Target: EthD domain-containing protein from Dothideomycetidae.

Target sequence: MAGLTVLYHKGTTLDMDHYLKVHIPLVEKLWGPYGMESAKVYKMDDDAAFCAQATLTWGSLDQIKKALAAPATKEIQDDVKKFADKEPIFIFGETLVSTGQEGAKSKI

Starting nanobody, the first reference, numbered sequentially along the chain: EVQLVESGGGLVQAGGSLRLFCAASGFISGSIFTAWLRQAPGKRREWVALIWNDGDIFYADSVKDRFTISRDNAKNTVSLQMNSLKPEDTAIYFCARMLSFSRILWGQGTQVTVSS

This is the structural model for those sequences.
């Protein structure tokens, strides 16, 4: 498993209605075929270094790398400009551990 | 500013080979990946090969074992060797380089035509 994290700089003006109702469904539609499994969006507290975060869970790091290279990614990037006035940071990595009920799955 | 230019396109008979080159006008530290994509008539643009800055290489299933992407750091180029070409490989081929989440450079494209 792997994750892609998107961080919105403190002070970014976000249209949350567009982000949640338009952008997230677009991301699921376009990156779902590449192995994106789930998305969580967080509103950060007022004191945080970032004002919002999205965490996207993927089947593997290879899938993230292939998805980022897909032409569909440009459409996702262009849509960010419709709801955020500053460009976010994205980072990604391999899941080393996941805990709780139904945590990390073994490879099949 | 950095520009990407593709070269090496042309007309080739089925079963033949062709080598495409993607050159950048300068080097940008932190380049994430370079990809080759293609767009056939009436179809969406699709990636066919990519090379990540850490050396990971991926191919689309349709070109696996026939196409080879490689990087020449001394010449600051990325190339695509295309062997055993088929008419269905006919497309405009583009190189792209992701510099950051917000910056992807594209080339203008080069036509590859494979006659039967």
């Amino acid at each position: 498993m792997a994750g892609l994290t998107v961080l919105y700089h403190k002070g970014t003006t976000l249209d949350m209605d567009h982000y949640l109702k338009v952008h997230i469904p677009l991301v699921e539609k376009l990156w779902g075929p590449y192995g994106m499994e789930s998305a969580k969006v967080y509103k950060m507290d007022d004191d945080a270094a970032f004002c919002a975060q999205a965490t996207l869970t993927w089947g593997s790091l290879d899938q993230i790398k292939k998805a980022l290279a897909a032409p569909a990614t440009k459409e996702i990037q262009d849509d960010v400009k419709k709801f955020a006035d500053k460009e976010p940071i994205f980072i990604f990595g391999e899941t080393l551990v996941s805990t709780g009920q139904e945590g990390a799955k073994s490879k099949i | 500013e950095v520009q990407l230019v593709e070269s090496g396109g042309g007309l080739v008979q089925a079963g033949g080979s062709l080598r495409l080159f993607c050159a950048a006008s300068g080097f940008i530290s932190g380049s994430i990946f370079t990809a080759w994509l293609r767009q056939a008539p009436g179809k969406r643009r699709e990636w066919v090969a990519l090379i990540w800055n850490d050396g990971d290489i991926f191919y689309a299933d349709s070109v696996k074992d026939r196409f080879t992407i490689s990087r020449d750091n001394a010449k600051n180029t990325v190339s695509l060797q295309m062997n055993s070409l088929k008419p269905e490989d006919t497309a405009i081929y583009f190189c792209a380089r992701m510099l950051s989440f917000s910056r992807i450079l594209w080339g203008q494209g080069t036509q590859v035509t494979v006659s039967s």

No binding was measured here: the structures and the effects of mutations alike are computed by a structure prediction model.

## Design 1: F33V, F58H and M98T

The first design combines F33V in CDR1, F58H in CDR2 and M98T in CDR3. It is predicted to weaken binding severely, and the starting nanobody remains the reference. In that reference, F33 lies against L68 and A69 of a target helix, F58 covers D62, K65 and K66 on the same helix, and M98 makes marginal contact with L68, Q77 and F90. The model cannot place the mutated binder reliably, so its new contacts are unknown. A plausible reason is lost nonpolar surface, since all three replacements are smaller or more polar, but the mutations cannot be separated.

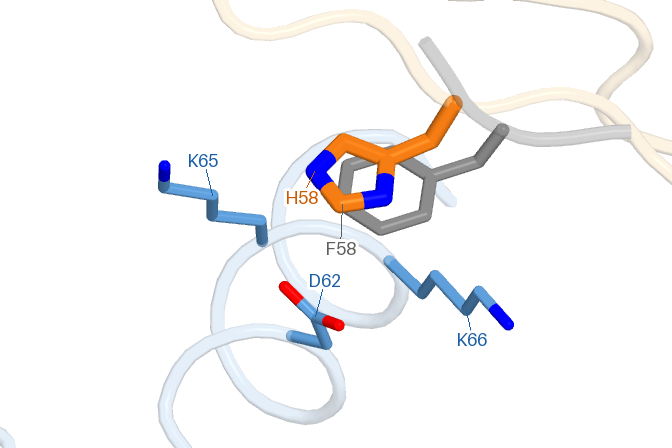
F58H on the binder, with the old side chain in gray, the new one in orange and target residues D62, K65 and K66 in blue. Only one of the repeated predictions is pictured each time, with dashes for its possible hydrogen bonds; the text counts only contacts that most of the models share.

## Design 2: S102Y and I104V

Both mutations are in CDR3. The pair is predicted to strengthen binding, and both changes are carried into the new reference. S102 hydrogen-bonds to E87 in a target loop. Y102 gives up that bond but lies across V80, E87 and P88, while residue 104 has only a slight contact with Q77 before and after. W47, in the binder's framework, also gains contact with A69. The likely benefit is the larger contact area of tyrosine, which appears to outweigh one lost hydrogen bond, although I104V is not tested separately.

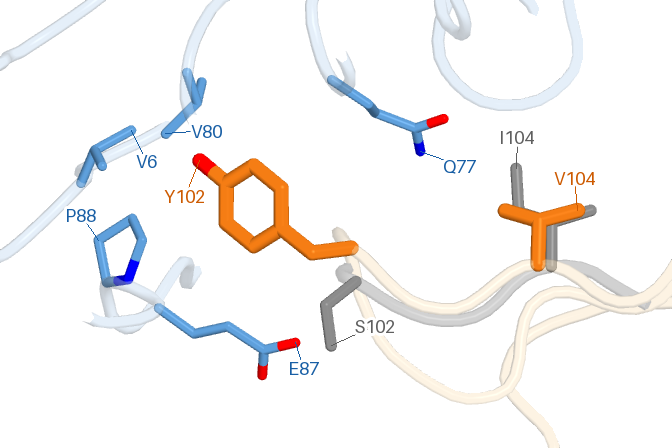
S102Y and I104V on the binder, beside target residues V6, Q77, V80, E87 and P88.

## Design 3: F101Y, Y102V and V104T

Three neighboring CDR3 positions change together, and the design outperforms the reference in silico. All three mutations are carried forward. Y101 keeps the backbone hydrogen bond to Q77 and the contacts with W31 and F90, and it exchanges L68 for V6 and P88. V102 still reaches V80, E87 and P88 despite being smaller than tyrosine. T104 gains a hydrogen bond to Q77, where valine had little contact, and M98 now touches F90. The added polar bond at 104 may contribute, but the gain belongs to the set.

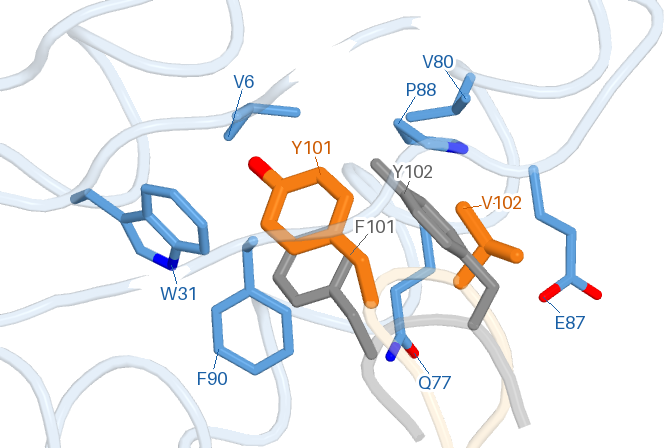
F101Y, Y102V and V104T are introduced together; F101Y and Y102V are drawn with target residues V6, W31, Q77, V80, E87, P88 and F90.

## Design 4: S31T, D56A and V102W

This design joins S31T in CDR1, D56A in CDR2 and V102W in CDR3. It ranks far worse, so the reference stands. Residue 31 has no lasting target contact in either form. D56 forms a salt bridge with K65, although it also sits near the like-charged D62; A56 leaves only a faint contact with K65. W102 reaches more target residues than V102 did, including W31, L68 and F90, but loses E87, and W47 loses A69. Removing the charge that pairs with K65 is one likely cost; the wider reach of tryptophan does not compensate for the combined changes.

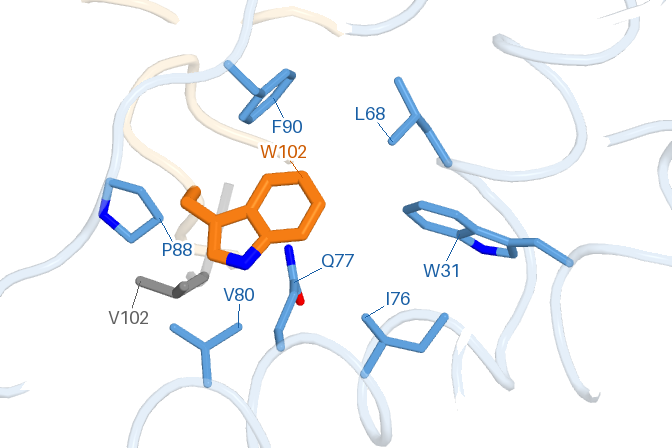
V102W on the binder, beside target residues W31, L68, I76, Q77, V80, P88 and F90.

## Design 5: D56V and V102S

D56V in CDR2 is paired with V102S in CDR3. Together they are predicted to be damaging, though less so than the previous set, and neither is kept. V56 loses the salt bridge to K65 and retains only a slight contact with it. S102 hydrogen-bonds to E87 and still touches V80, but no longer reaches P88. Contacts from W47 to A69 and from L50 to K66 also disappear. The loss of charge at 56 and of nonpolar bulk at 102 both fit the result, and the pair does not show which matters more.

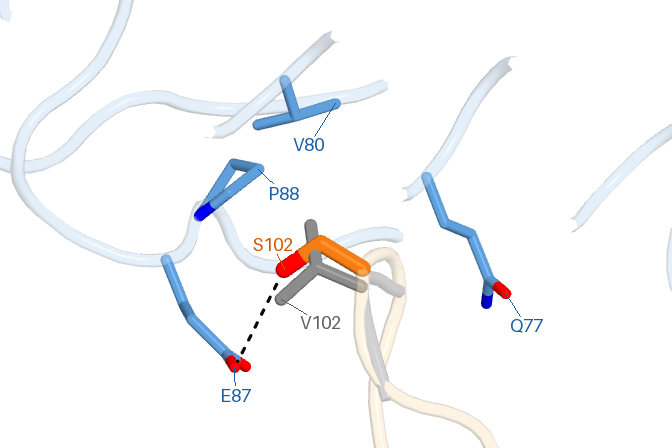
V102S on the binder, beside target residues Q77, V80, E87 and P88.

## Design 6: F33Y, D56F and Y101D

One residue changes in each CDR: F33Y, D56F and Y101D. The combination is predicted to weaken binding severely, and the reference is unchanged. Before mutation, F33 meets L68 and A69, D56 pairs with K65, and Y101 sits among V6, W31, P88 and F90 while its backbone bonds to Q77. The variant has no reliable placement, so none of these contacts can be traced. A charged aspartate is probably a poor substitute for an aromatic ring in the largely nonpolar surroundings of position 101, though the other two mutations may share the cost.

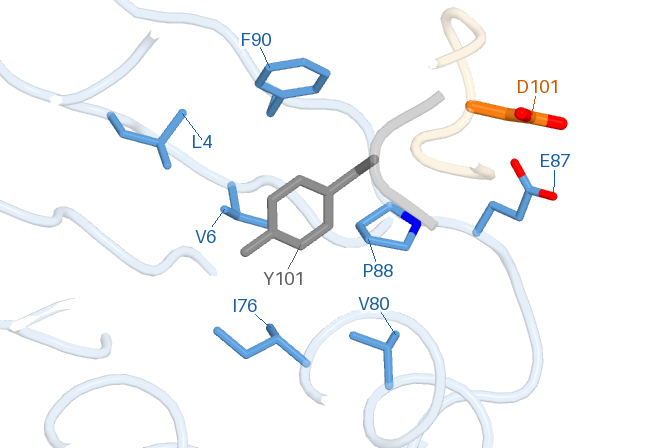
Y101D laid onto the earlier design's pose, beside target residues L4, V6, I76, V80, E87, P88 and F90.

## Design 7: T34M, W52F and N53D

T34M lies in CDR1, while W52F and N53D lie in CDR2. This design is predicted to be advantageous, and all three mutations enter the reference. W52 contacts K65, L68 and F92; the smaller F52 keeps only K65. Meanwhile I32, which is not mutated, gains contact with F92. Residues 34 and 53 have no steady target contact before or after. The listed contacts therefore do not fully explain the improvement, and it cannot be assigned to any one of the three.

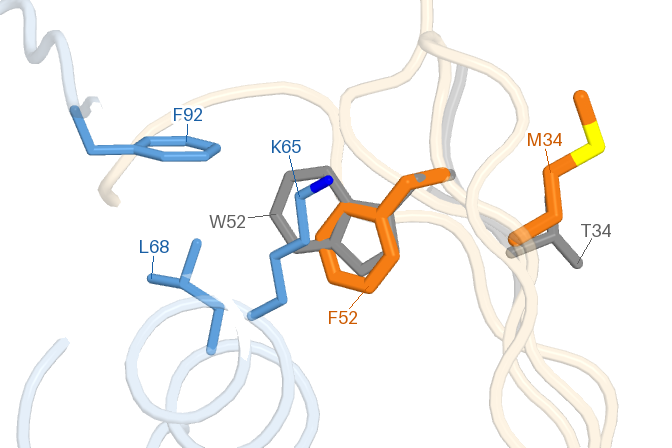
W52F and T34M on the binder, beside target residues K65, L68 and F92.

## Design 8: L50W, F58W and R103L

Two tryptophans enter CDR2 through L50W and F58W, and R103L alters CDR3. The design substantially underperforms the reference in silico, so none of the three is retained. L50 touches A69, whereas W50 contacts K65 instead. W58 keeps K66 but loses D62 and K65. At 103, the salt bridge between arginine and E87 gives way to a slight leucine contact with Q77, and V102 loses P88. The lost charge pair is a likely contributor, and the larger rings bring no broader contact at 50 or 58.

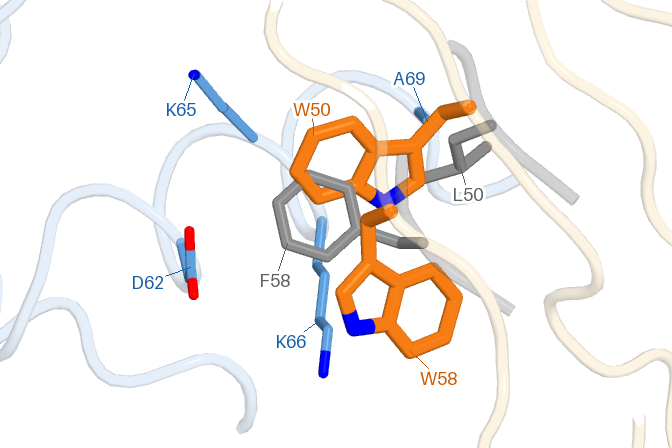
F58W and L50W on the binder, beside target residues D62, K65, K66 and A69.

## Design 9: D56Q, S100V and Y101L

D56Q is in CDR2; S100V and Y101L are in CDR3. Binding is predicted to be much weaker, leaving the reference in place. Q56 replaces the salt bridge with hydrogen bonds to D62 and K65. V100 loses the hydrogen bond that S100 makes to E87, and L101 keeps only faint contact with P88 and F90, without V6, W31 or the backbone bond to Q77. W47 also loses A69. Leucine is nonpolar but lacks an aromatic ring, which may explain part of the loss at 101.

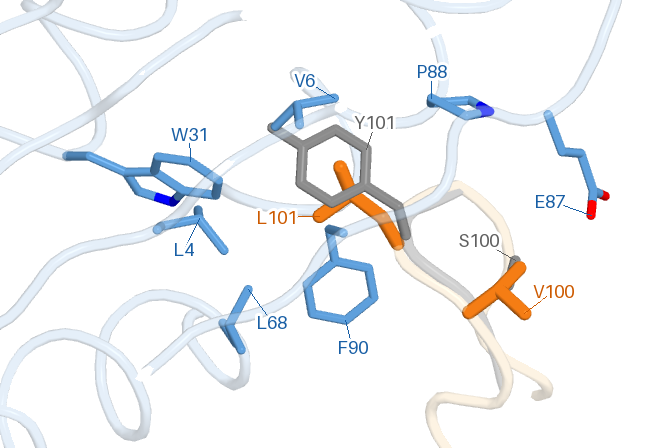
Y101L and S100V on the binder, beside target residues L4, V6, W31, L68, E87, P88 and F90.

## Design 10: I32K, F33H and Y101F

I32K and F33H alter CDR1, and Y101F alters CDR3. This set ranks far worse, and the reference carries on unchanged. I32 touches F90 and F92 on target strands, F33 meets L68 and A69, and Y101 has the contacts already described. No trustworthy placement emerges for the mutant. Putting a charged lysine where isoleucine faces two phenylalanines is a likely penalty, but this design cannot isolate it from F33H or Y101F.

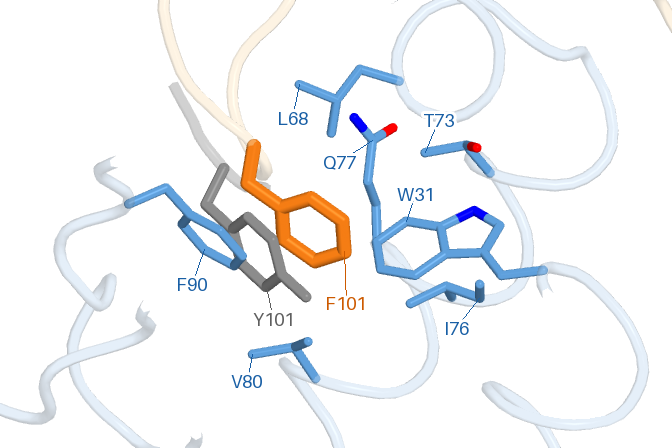
Y101F on the binder, beside target residues W31, L68, T73, I76, Q77, V80 and F90.

## Design 11: Y101F, V102S and T104I

All three mutations fall in CDR3. They are predicted to be strongly damaging together, and the reference is kept. F101 retains W31 and F90 and adds V80, but loses V6, P88 and the backbone hydrogen bond to Q77. S102 has only slight contact with Q77 and E87, in place of valine's firmer contacts with V80, E87 and P88. I104 lies against Q77 without the hydrogen bond made by threonine, and W47 loses A69. Reduced nonpolar contact at 102 and the lost polar bond at 104 are both consistent with the outcome.

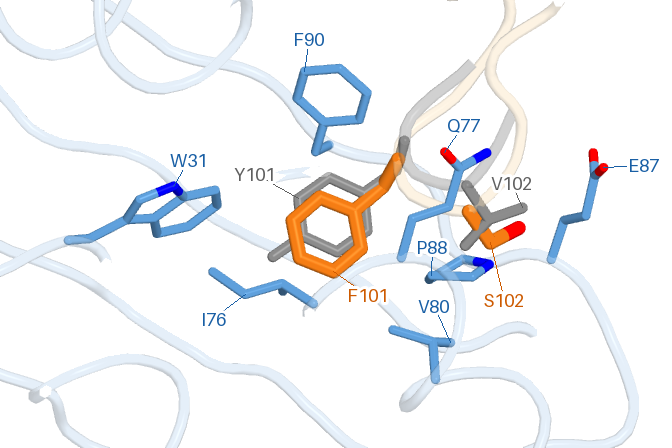
Y101F and V102S on the binder, beside target residues W31, I76, Q77, V80, E87, P88 and F90.

## Design 12: Y101F, V102S and T104V

This set has the same first two mutations, now with T104V. Again the design ranks far below the reference and is not adopted. Here F101 keeps its backbone bond to Q77 and gains L68, T73 and I76, while losing V6 and P88. S102 bonds to E87 but loses V80 and P88, and V104 no longer hydrogen-bonds to Q77. Elsewhere, L37 loses P71 and M98 loses L68. New contacts around 101 do not rescue the set, perhaps because valine cannot replace the polar side-chain bond at 104.

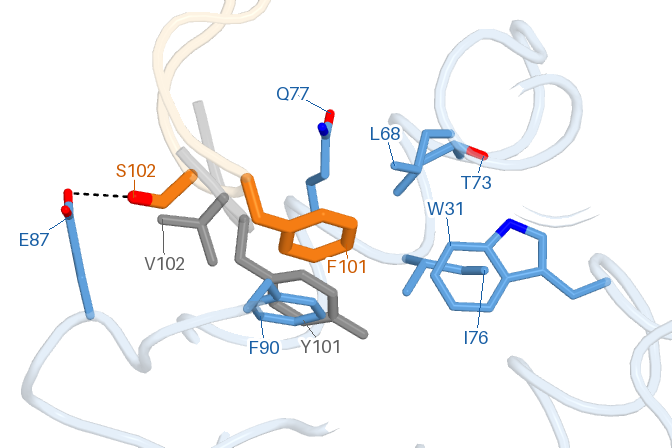
Y101F and V102S on the binder, beside target residues W31, L68, T73, I76, Q77, E87 and F90.

## Design 13: D54E, F58P and Y101R

D54E and F58P are in CDR2, and Y101R is in CDR3. The combination is predicted to weaken binding severely; the reference stays. D54 forms a salt bridge with K65, F58 covers D62, K65 and K66, and Y101 occupies its mostly nonpolar site. The mutant's position is too uncertain to reveal replacement contacts. Proline removes the aromatic ring at 58, and arginine brings a charge to 101; either could plausibly hurt, but the design does not separate them.

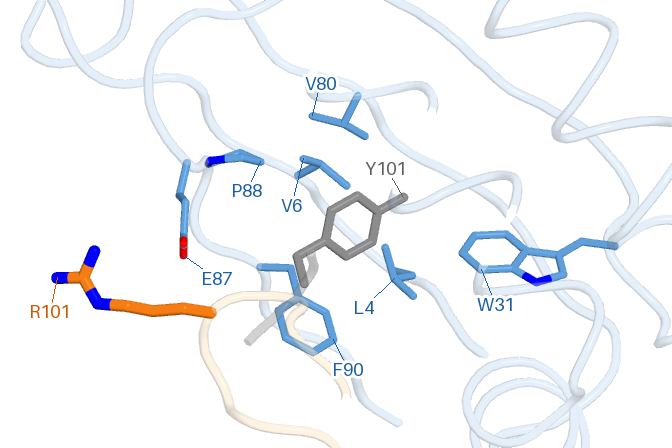
Y101R laid onto the earlier design's pose, beside target residues L4, V6, W31, V80, E87, P88 and F90.

## Design 14: I32M and T104Y

I32M in CDR1 accompanies T104Y in CDR3. The pair is predicted to weaken binding, without the large drop seen in the preceding design, and is left out of the reference. M32 preserves the contacts with F90 and F92. Y104 loses threonine's side-chain bond to Q77, but its side chain bonds to the backbone of A69 and its own backbone bonds to K74 and Q77. W106 also gains P71 and K74. These added contacts do not explain the poorer ranking.

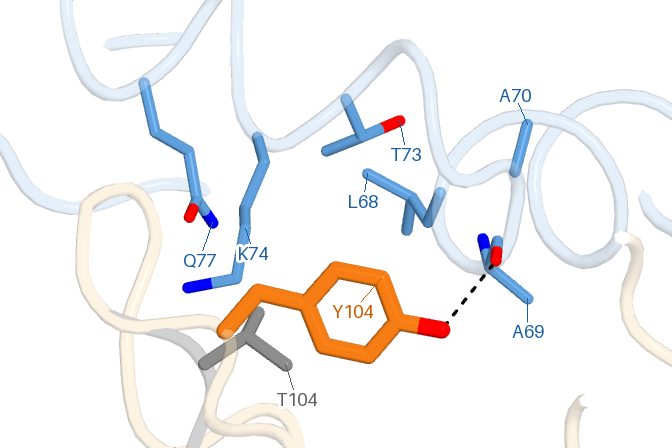
T104Y on the binder, beside target residues L68, A69, A70, T73, K74 and Q77.

## Design 15: F33L, F52Y and T104L

F33L, F52Y and T104L touch all three CDRs. The design is predicted to be much worse than the reference, which remains in force. L33 keeps A69 but loses L68. Y52 contacts K65 and F92, and its side chain bonds to the backbone of K65. L104 gives up the hydrogen bond to Q77 for a slight contact. W47 gains a side-chain bond to the backbone of K66, while I32 loses F92. A nonpolar leucine cannot make threonine's side-chain hydrogen bond, which may be one cause among the three mutations.

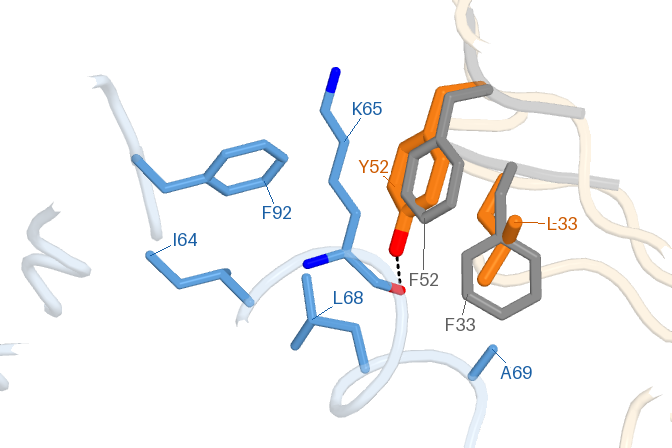
F52Y and F33L on the binder, beside target residues I64, K65, L68, A69 and F92.

## Design 16: D54E and T104L

D54E in CDR2 is combined with T104L in CDR3. Predicted binding falls sharply, and the reference does not change. D54 pairs with K65, and T104 hydrogen-bonds to Q77. The model gives no dependable placement for the variant, so the fate of either bond is unclear. Glutamate keeps the negative charge but is longer, which may suit this site less well; the loss of polarity at 104 is an equally reasonable contributor.

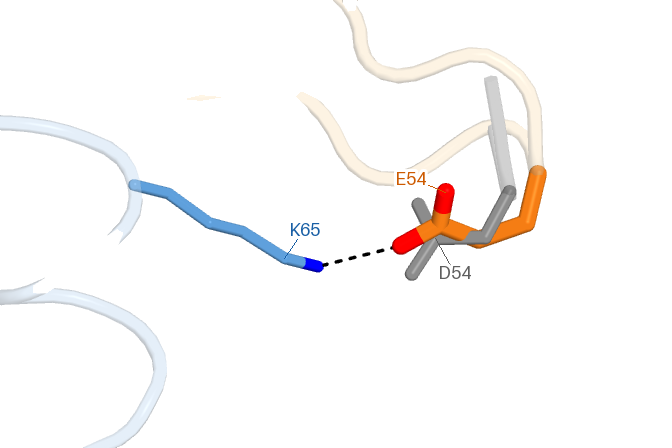
D54E on the binder, beside target residue K65.

## Design 17: F58L, Y101A and V102I

F58L in CDR2 joins Y101A and V102I in CDR3. The set is predicted to be highly damaging, and the reference is retained. L58 touches only K66, losing D62 and K65. A101 still meets P88 and F90, but not V6 or W31, and its backbone bond to Q77 is gone. I102 keeps V80 and E87 while exchanging P88 for K81. S100 gains a backbone bond to Q77, but I32 loses F90 and W47 loses A69. The loss of two aromatic side chains is a likely reason for the decline.

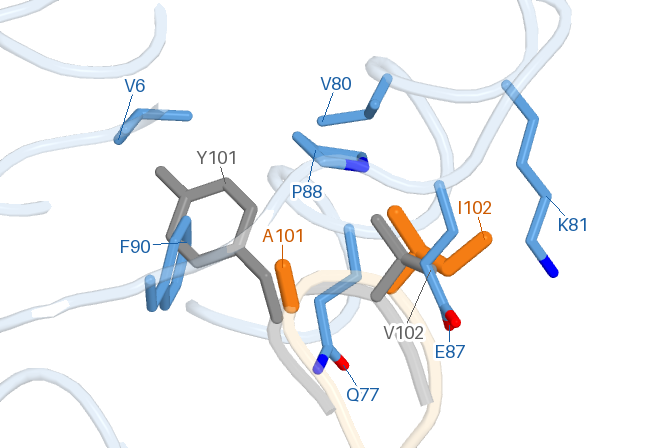
Y101A and V102I on the binder, beside target residues V6, Q77, V80, K81, E87, P88 and F90.

## Design 18: D54N, F58V and T104S

D54N and F58V are in CDR2, with T104S in CDR3. This design ranks far worse than the reference, so its mutations are not carried forward. N54 has no steady target contact in place of the salt bridge to K65, and V58 keeps only K66. S104 preserves the hydrogen bond to Q77. F52 gains F92, S100 gains a backbone bond to Q77 and W106 gains P71, while I32 loses F92 and W47 loses A69. D56 is no longer close to the like-charged D62. Loss of the negative charge at 54 and the aromatic ring at 58 probably outweighs these gains.

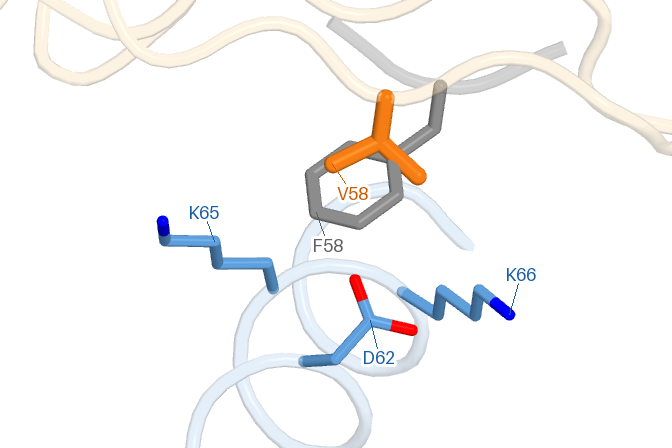
F58V on the binder, beside target residues D62, K65 and K66.

The best design overall is therefore the reference set by design 7. It is predicted to bind far better than the starting nanobody, and differs from it by T34M, W52F, N53D, F101Y, S102V and I104T.

Final nanobody sequence: EVQLVESGGGLVQAGGSLRLFCAASGFISGSIFMAWLRQAPGKRREWVALIFDDGDIFYADSVKDRFTISRDNAKNTVSLQMNSLKPEDTAIYFCARMLSYVRTLWGQGTQVTVSS

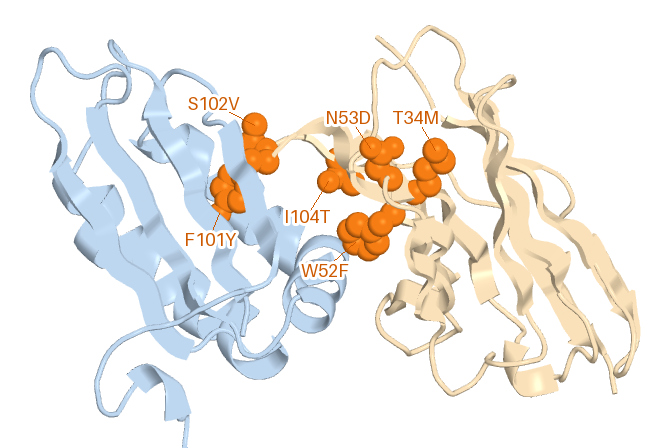
The whole final complex, with the target in pale blue, the binder in pale orange and the side chains that differ from the start as orange spheres.

## What this target wants from a binder

The predictions favor a binder that combines nonpolar contact with a few well-placed charges and hydrogen bonds. On the target helix containing K65, L68 and A69, they favor phenylalanine at binder position 33 and at 58. Every replacement tried at either site belongs to a design that ranks far worse, though always alongside other mutations. L50 adds a small nonpolar contact with A69, and F52 is part of an improved set without being proven better than tryptophan by itself.

K65 also favors negative charge on the binder. Aspartates at 54 and 56 both pair with it, and no substitute at either position appears in an improved design. At 54, neither the longer glutamate nor the neutral asparagine succeeds in its combination; at 56, alanine, valine, phenylalanine and glutamine do no better.

Around target residues V6, W31, P88 and F90, tyrosine at 101 is the favored choice. Phenylalanine comes closest in shape, but it precedes tyrosine in the improving series and never appears in a better design afterward. Charged or smaller side chains there also accompany large losses. Position 102 favors a compact nonpolar valine against V80, E87 and P88: serine offers a hydrogen bond but less nonpolar contact, while tryptophan and isoleucine also appear only in poorer sets. Nearby, S100 and R103 supply polar and charged partners for E87, with one unsuccessful combined test each.

At 104, threonine's hydrogen bond to Q77 is worth keeping. Serine can make the same bond, so its poor result may come from the accompanying mutations. I32 suits the nonpolar surface of F90 and F92; methionine preserves those contacts, but its separate effect is unknown.

The main things to avoid are charge at 101, loss of the aromatic rings at 33 and 58, and loss of the acidic groups facing K65. Extra contacts alone are not a reliable guide, since several poorer designs gain them. Because nearly all these lessons come from combined mutations, single changes to the final design would be the clearest next test.